The target is an SCP2 domain-containing protein from Actinomycetota.

Target sequence: MPYFEDIDVFYDLLVGVFDELMQDPAIRQKALDSSLLVQFVYREPEGEYWIDCRGDEVKVYPGGPPEEMTPDAVMTMELDTAHAFWCGQLNLLGALSSGEIEAEGSMPRLLKMLPVIKPAYAVYIKLLGEKGLEDLIIEEEED

Starting minibinder: QLSEDEQEEKVVKAADELADNEEFKNLKDPKAWRIFVPVAIESVKAGLTAKQLLATYEKRLRAAQ

Backbone model:
Amino acid sequence: MPYFEDIDVFYDLLVGVFDELMQDPAIRQKALDSSLLVQFVYREPEGEYWIDCRGDEVKVYPGGPPEEMTPDAVMTMELDTAHAFWCGQLNLLGALSSGEIEAEGSMPRLLKMLPVIKPAYAVYIKLLGEKGLEDLIIEEEED
Amino acid sequence: QLSEDEQEEKVVKAADELADNEEFKNLKDPKAWRIFVPVAIESVKAGLTAKQLLATYEKRLRAAQ
């Protein structure tokens, strides 16, 4: 059973995560330094989420951009995989090695997002608790 | 001994140094990523340069074909 039956809940979480992260000027500058337009493609439920670091602001597009854009990188995964990643319970390099996350585009440009992503784990978990979704929090593998 | 965070940091740095390499720019196959990542981790643990990493990756990619 997927963690999210309604992908809009997941979108709202990620919007909140990026809103909080961009309040930190150092994190914001690291994201802008990447200069990436990244498309995340989700399966089950289907969806997409874009992060645009190319301008002088970081912009996010839950569900897709308002106009046609060509991404620098595309990462495709199950939505449950994305959730585990944002909970800090998925090793990105391991997932790329196994094919759990499929990536297209330049490897160096895709990997530049790692420093931006790591501070997000604590924020994502905090927002899960604040939204009454604490049952979805994934903890260390003790099951 | 490198922690997982230190390994990731060094892999990202090495990949950035290779950013303009045509082999990286043309990788569209998820199989290539599955070869690259173990090579990159192994290489950073051994203190290898990005160029040495690339050479090892290319050898393993050819061997997997």

The target site spans a helical stretch from Leu93 to Ser98, a strand from Glu102 to Glu104, a loop at Gly105 and Ser106, and a helical stretch from Met107 to Lys118. Below, residues numbered up to 65 are the binder's, and higher numbers are the target's. All structures and binding effects are computed, not measured. Each design is made from the best so far, the incumbent, and compared with it.

## Design 1

Binder Ala19 grazes target Pro108, while Ile41 rests against Leu93. How does predicted affinity change with A19L+I41T?

Result: It falls. The variant cannot be placed reliably, so contacts offer no explanation, though small, polar threonine may suit Leu93 poorly.

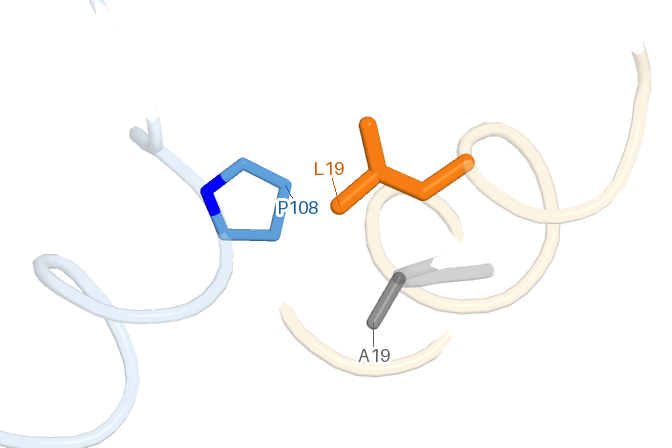
A19L beside target Pro108, with the old side chain gray, the new one orange and target residues blue. The close-ups each come from a single predicted structure, whose polar contacts are dashed; a bond that most other predictions lack is treated as absent in the text.

## Design 2

Consider D5E+A19I. Asp5, in the first helix, forms a salt bridge with Lys118, and loop residue Ala19 skims Pro108. Does the pair raise, lower or preserve predicted binding?

Result: It roughly preserves it, and the incumbent stays. Ile19 meets Pro108 and Arg109, while Glu5 loses the salt bridge. The effects may cancel, or both may be small.

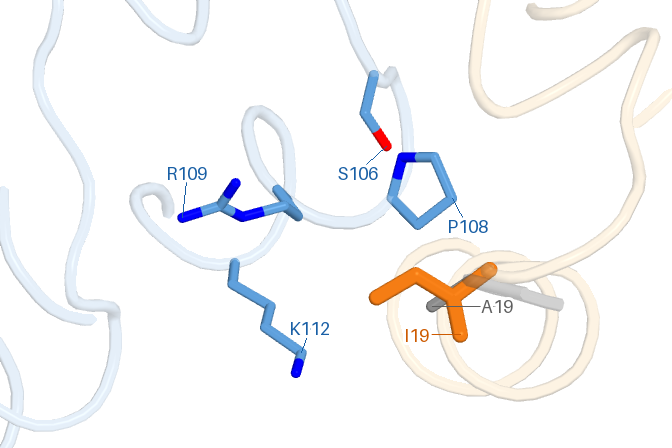
A19I near target Ser106, Pro108, Arg109 and Lys112.

## Design 3

In the second helix, Arg34 brushes Leu96 through Gly99, and Phe36 just reaches Leu111. Does R34H+F36K hurt binding?

Result: Yes, predicted binding suffers. No dependable binding arrangement emerges, so the cause is uncertain. A lysine charge near hydrophobic Leu111 could be costly.

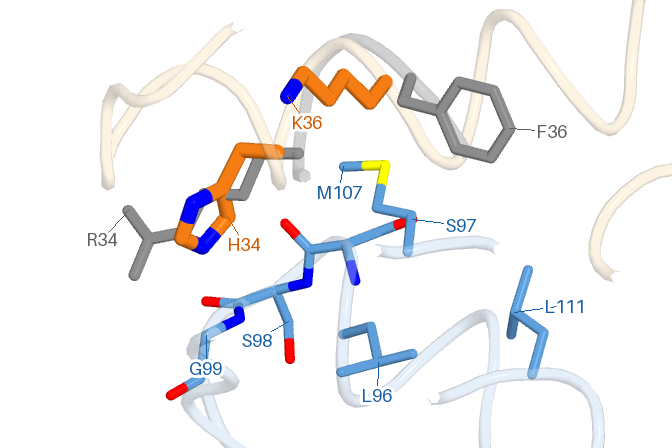
R34H+F36K laid onto the earlier pose, with target Leu96 through Gly99, Met107 and Leu111.

## Design 4

Loop residue Leu27 lightly touches Gly105 and Met107, and Ala32 has no lasting target contact. Would you expect L27I+A32V to help engagement?

Result: Yes, it is predicted to help greatly, and this becomes the incumbent. Ile27 and Phe24 form backbone-to-backbone hydrogen bonds with Gly105 and Met107 respectively, and both nestle against Met107. Trp33 bonds to the Ala103 backbone. The beta-branched replacements may settle the loop against the target, though neither is tested alone.

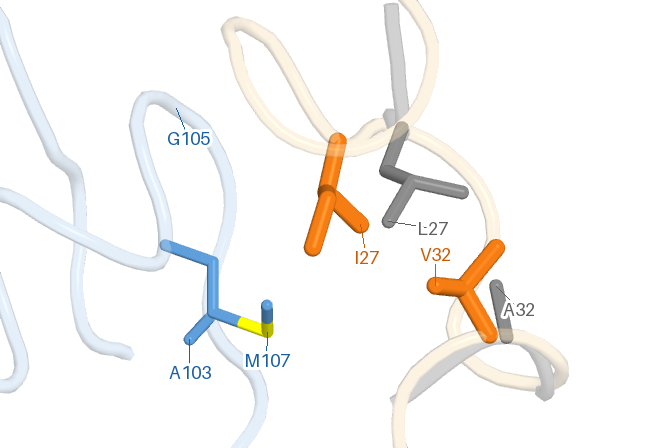
L27I+A32V with target Ala103, Gly105 and Met107.

## Design 5

Glu4 hydrogen-bonds to Asn91, and Lys28 grazes Glu104. Where does E4Q+K28M land relative to the incumbent?

Result: Far below it in predicted binding. Gln4 keeps the bond and Met28 meets Gly105, but Phe24 and Ile27 lose their hold on Met107. That loss, perhaps with the removal of a positive charge near Glu104, may explain the drop.

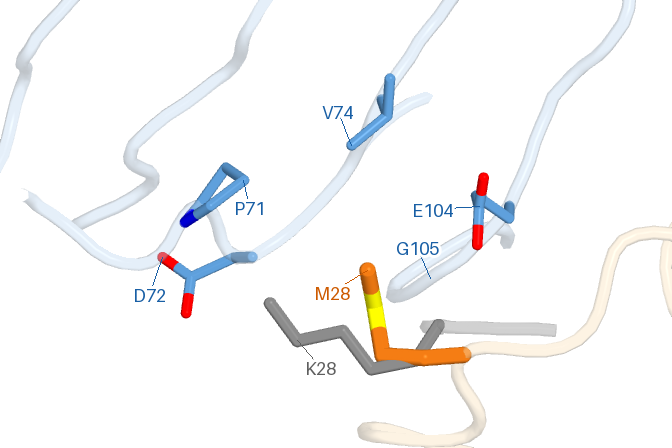
K28M near target Glu104 and Gly105, with the old binder laid onto the new pose.

## Design 6

Phe24 lies against Met107 and bonds to its backbone. Trp33 contacts Leu96, Ala103, Met107 and Leu111, bonding to the Ala103 backbone. If F24L+W33A were made, would binding suffer?

Result: Yes, modelled binding would suffer. Ala33 retains only Met107, Leu24 trades Met107 for Pro108, and Ile27 also leaves Met107. Removing both aromatic rings seems to loosen the loop in this background.

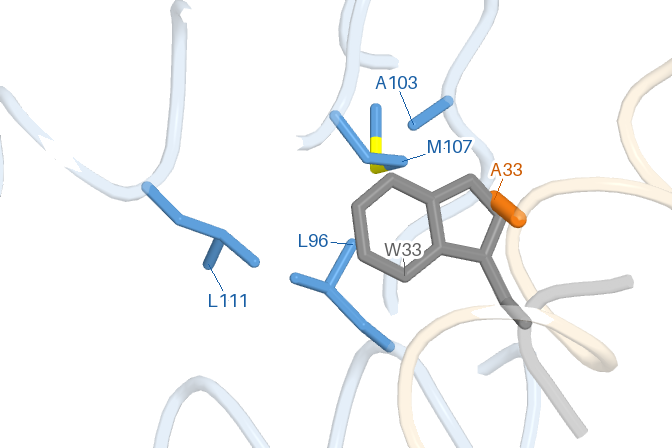
W33A with target Leu96, Ala103, Met107 and Leu111.

## Design 7

Phe36 sits against Met107, and Ile41 against Leu93. What happens to predicted affinity with F36M+I41V?

Result: It falls sharply. Val41 still reaches Leu93, but Met36 makes no steady contact, and Phe24 loses its packing and backbone bond with Met107. The Phe36 ring may help organize this hydrophobic cluster, although the shorter valine could also contribute.

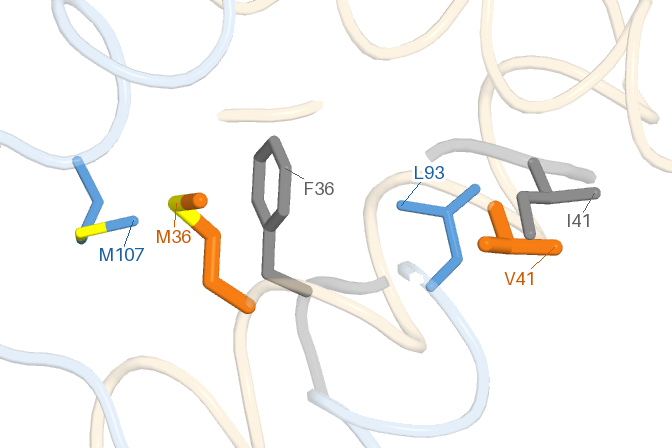
F36M+I41V with target Leu93 and Met107.

## Design 8

Consider K25I+K28Q. The Lys25 backbone pairs with that of Ser106, and Lys28 brushes Glu104. Is predicted binding raised, lowered or preserved?

Result: It is greatly lowered. Ile25 loses the backbone bond, while Gln28 remains marginal. Isoleucine may distort the loop, and losing both lysines may reduce attraction to the acidic target strand.

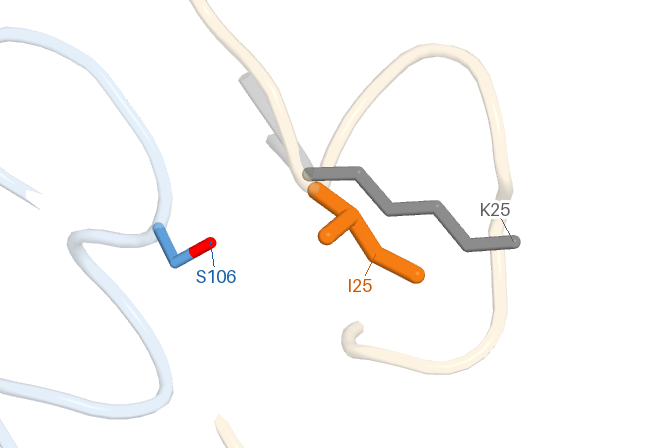
K25I beside target Ser106.

## Design 9

Arg34 leans on Ser97, which Pro38 scarcely reaches. Does R34Q+P38Q hurt binding?

Result: No, it is predicted to help, giving a new incumbent. Gln34 hydrogen-bonds to the backbone of Ser97 and Ser98, and Gln38 to that of Ser97. Pro30 gains contact with Glu102, and Trp33 switches its bond from Ala103 to Gly105. Glutamine amides plausibly suit the exposed backbone at the end of this target helix.

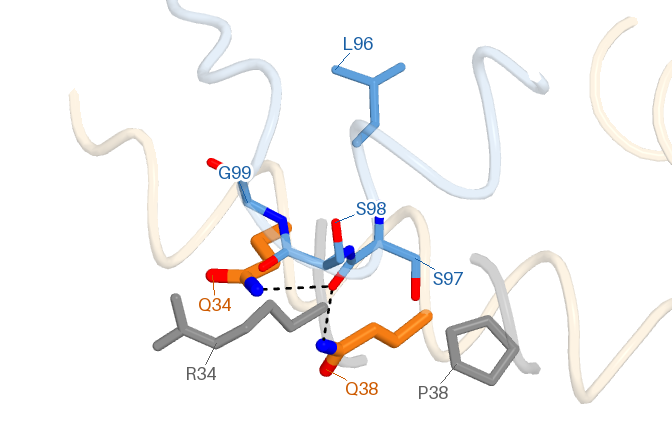
R34Q+P38Q with target Leu96, Ser97, Ser98 and Gly99.

## Design 10

Ala15 and Ile27 both contact Met107, and Ile27 bonds to Gly105. Would you expect A15L+I27K to help engagement?

Result: No, it is expected to hinder engagement severely. Leu15 reaches Pro108 and Leu111. Lys27 keeps the backbone bond but leaves Met107, and Phe24 loses both Met107 and Pro108. Lysine probably suits this hydrophobic patch poorly, and leucine may crowd the loop.

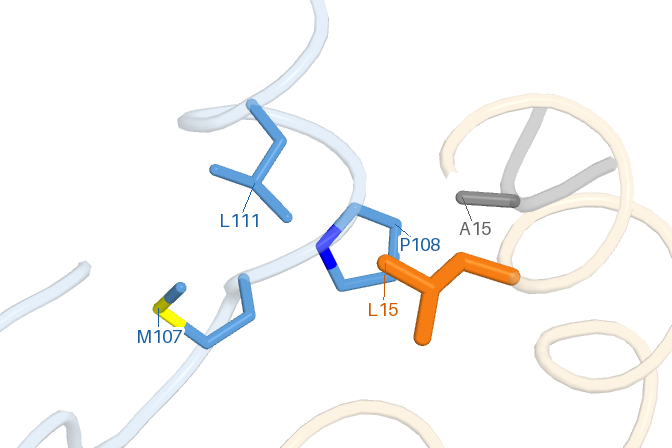
A15L with target Met107, Pro108 and Leu111.

## Design 11

Ile27 holds Gly105 and Met107, while Gln38 bonds to the Ser97 backbone. Where does I27L+Q38F land relative to the incumbent?

Result: Far below it in the predictions. Leu27 keeps the Gly105 bond, but it and Phe24 both lose Met107. Phe38, whose ring cannot replace the amide's hydrogen bond, only grazes Ser97. Side-chain shape at 27 and polarity at 38 may both matter.

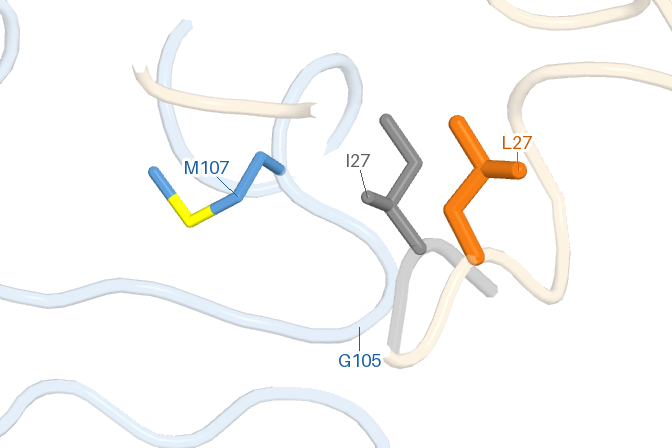
I27L with target Gly105 and Met107.

## Design 12

Phe24 now contacts Met107 and Pro108, bonding to the Met107 backbone. Trp33 touches Ala103, Glu104, Met107, Leu110 and Leu111, and bonds to Gly105. If F24L+W33A were made here, would binding suffer?

Result: No, predicted binding would improve, and this becomes the incumbent. Ala33 touches only Met107, but unlike in Design 6, Leu24 keeps the backbone bond and Ile27 stays on Met107. Lys25 gains a backbone bond with Ser106. The two backgrounds differ only by R34Q+P38Q, so anchoring by the glutamines may make the large rings dispensable.

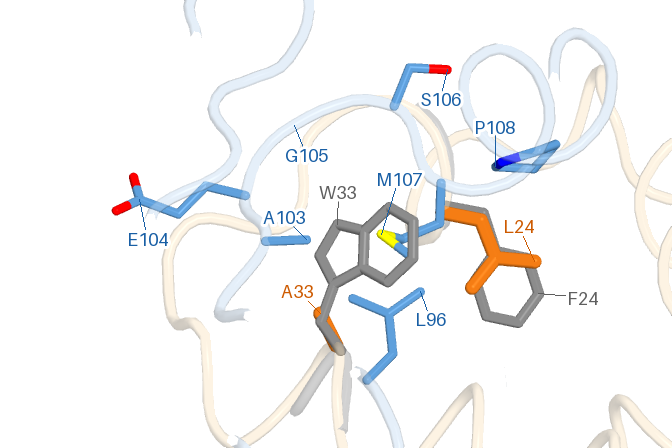
F24L+W33A with target Leu96 and Ala103 through Pro108.

## Design 13

Ala15 touches Pro108 and Leu111, and Ile27 engages Gly105 and Met107. How does predicted affinity respond to A15G+I27A?

Result: It falls. Gly15 hardly reaches Pro108, Ala27 keeps only the Gly105 bond, and Leu24 and Lys25 lose their backbone bonds. The smaller residues likely leave the loop unsupported, and glycine may also weaken the first helix.

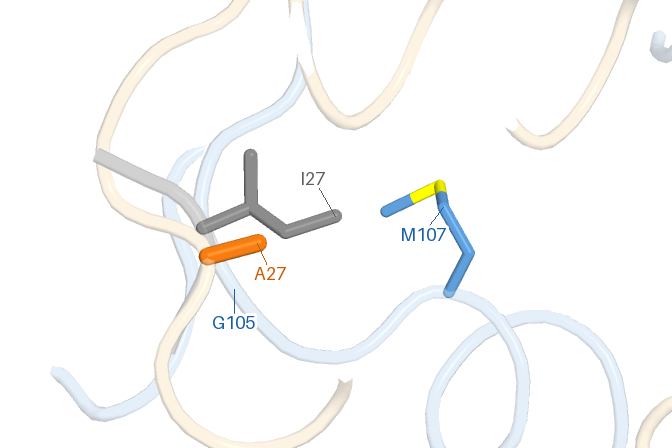
I27A with target Gly105 and Met107.

## Design 14

Consider V12I+A19W. Val12 fits against Leu111 and Pro115, while Ala19 skims Pro108. Does the pair raise, lower or preserve predicted binding?

Result: It lowers it. Ile12 exchanges Leu111 for Leu114, Trp19 spreads over Pro108, Arg109 and Lys112, and Asp16 loses its packing against Lys112. The extra bulk may displace more useful contacts.

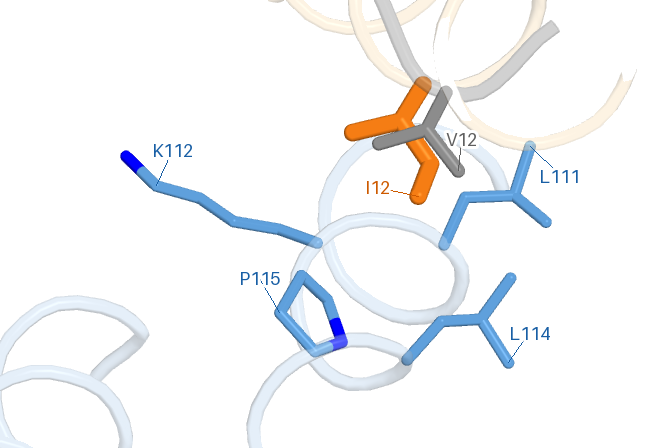
V12I with target Leu111, Lys112, Leu114 and Pro115.

## Design 15

Gln7 grazes Leu93. Glu8 contacts Leu93 and Leu114 and forms a salt bridge with Lys118, while Lys25 shares a backbone bond with Ser106. Does Q7V+E8D+K25N hurt binding?

Result: No, computed binding improves, and the variant becomes the incumbent. Asp8 keeps the glutamate's contacts and adds a hydrogen bond to Asn91. Asn25 rests against Ser106 and hydrogen-bonds to it, while Val7 stays peripheral. The shorter polar side chains may fit more closely, but their contributions cannot be separated.

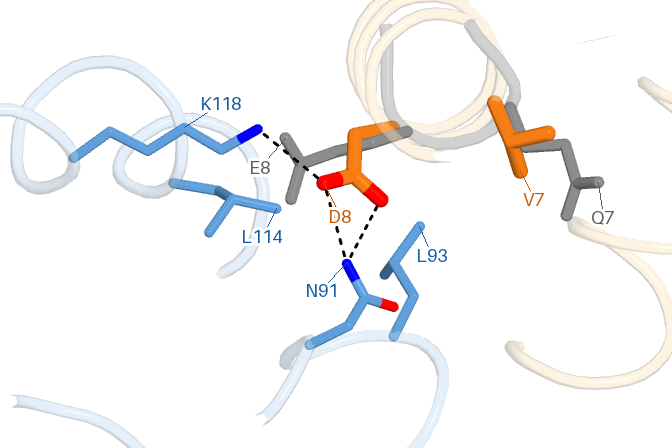
Q7V+E8D with target Asn91, Leu93, Leu114 and Lys118.

## Design 16

Asp5 forms a salt bridge with Lys118, and Ala19 brushes Pro108. Would you expect D5H+A19I to help engagement?

Result: No, predicted engagement seems unaffected, and the incumbent stays. His5 hydrogen-bonds to Lys118, and Ile19 meets Pro108, Arg109 and Lys112. These gains may be offset by losing the salt bridge and contacts such as Val12 with Leu111.

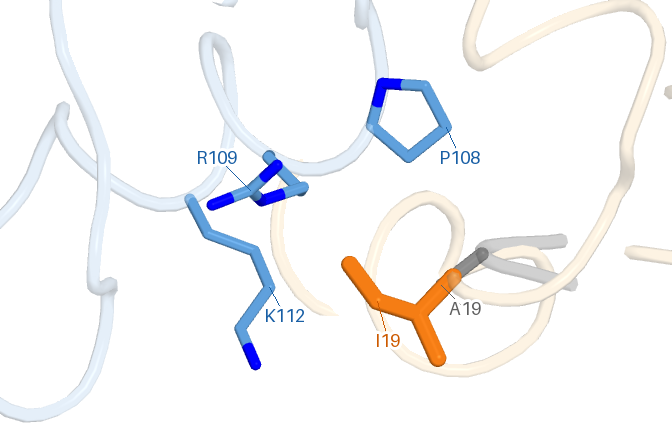
A19I with target Pro108, Arg109 and Lys112.

## What the target wants

The best overall is Design 15, predicted to bind far better than the start. It carries L27I+A32V, R34Q+P38Q, F24L+W33A and Q7V+E8D+K25N.

Final sequence: QLSEDEVDEKVVKAADELADNEELNNIKDPKVAQIFVQVAIESVKAGLTAKQLLATYEKRLRAAQ

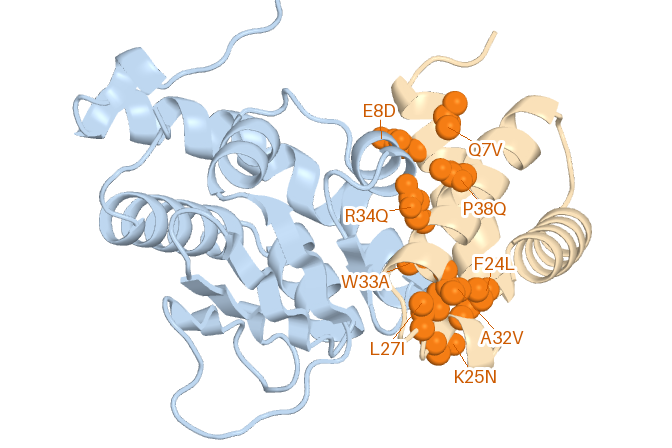
The final complex, with the target pale blue, the binder pale orange and side chains that differ from the start as orange spheres.

Because mutations come in groups, preferences at single positions are inferences. The predictions favor a binder loop that hydrogen-bonds along target Gly105 to Met107, with hydrophobic Leu24, polar Asn25 and beta-branched Ile27. In the second helix, they favor glutamines at 34 and 38 for the backbone around Ser97, aromatic Phe36 against Met107, and hydrophobic Val37 and Ile41 against Leu93. In the first helix, Val11 and Val12 cover target leucines, while aspartates at 5, 8 and 16 pair with Lys118 or Lys112.

The predictions disfavor combinations that pull the loop off Met107, including those that replace Ile27 with leucine, lysine or alanine, and they show no net gain from designs with extra bulk at 19. Trimming the rings at 24 and 33 is favored only with the two glutamines in place.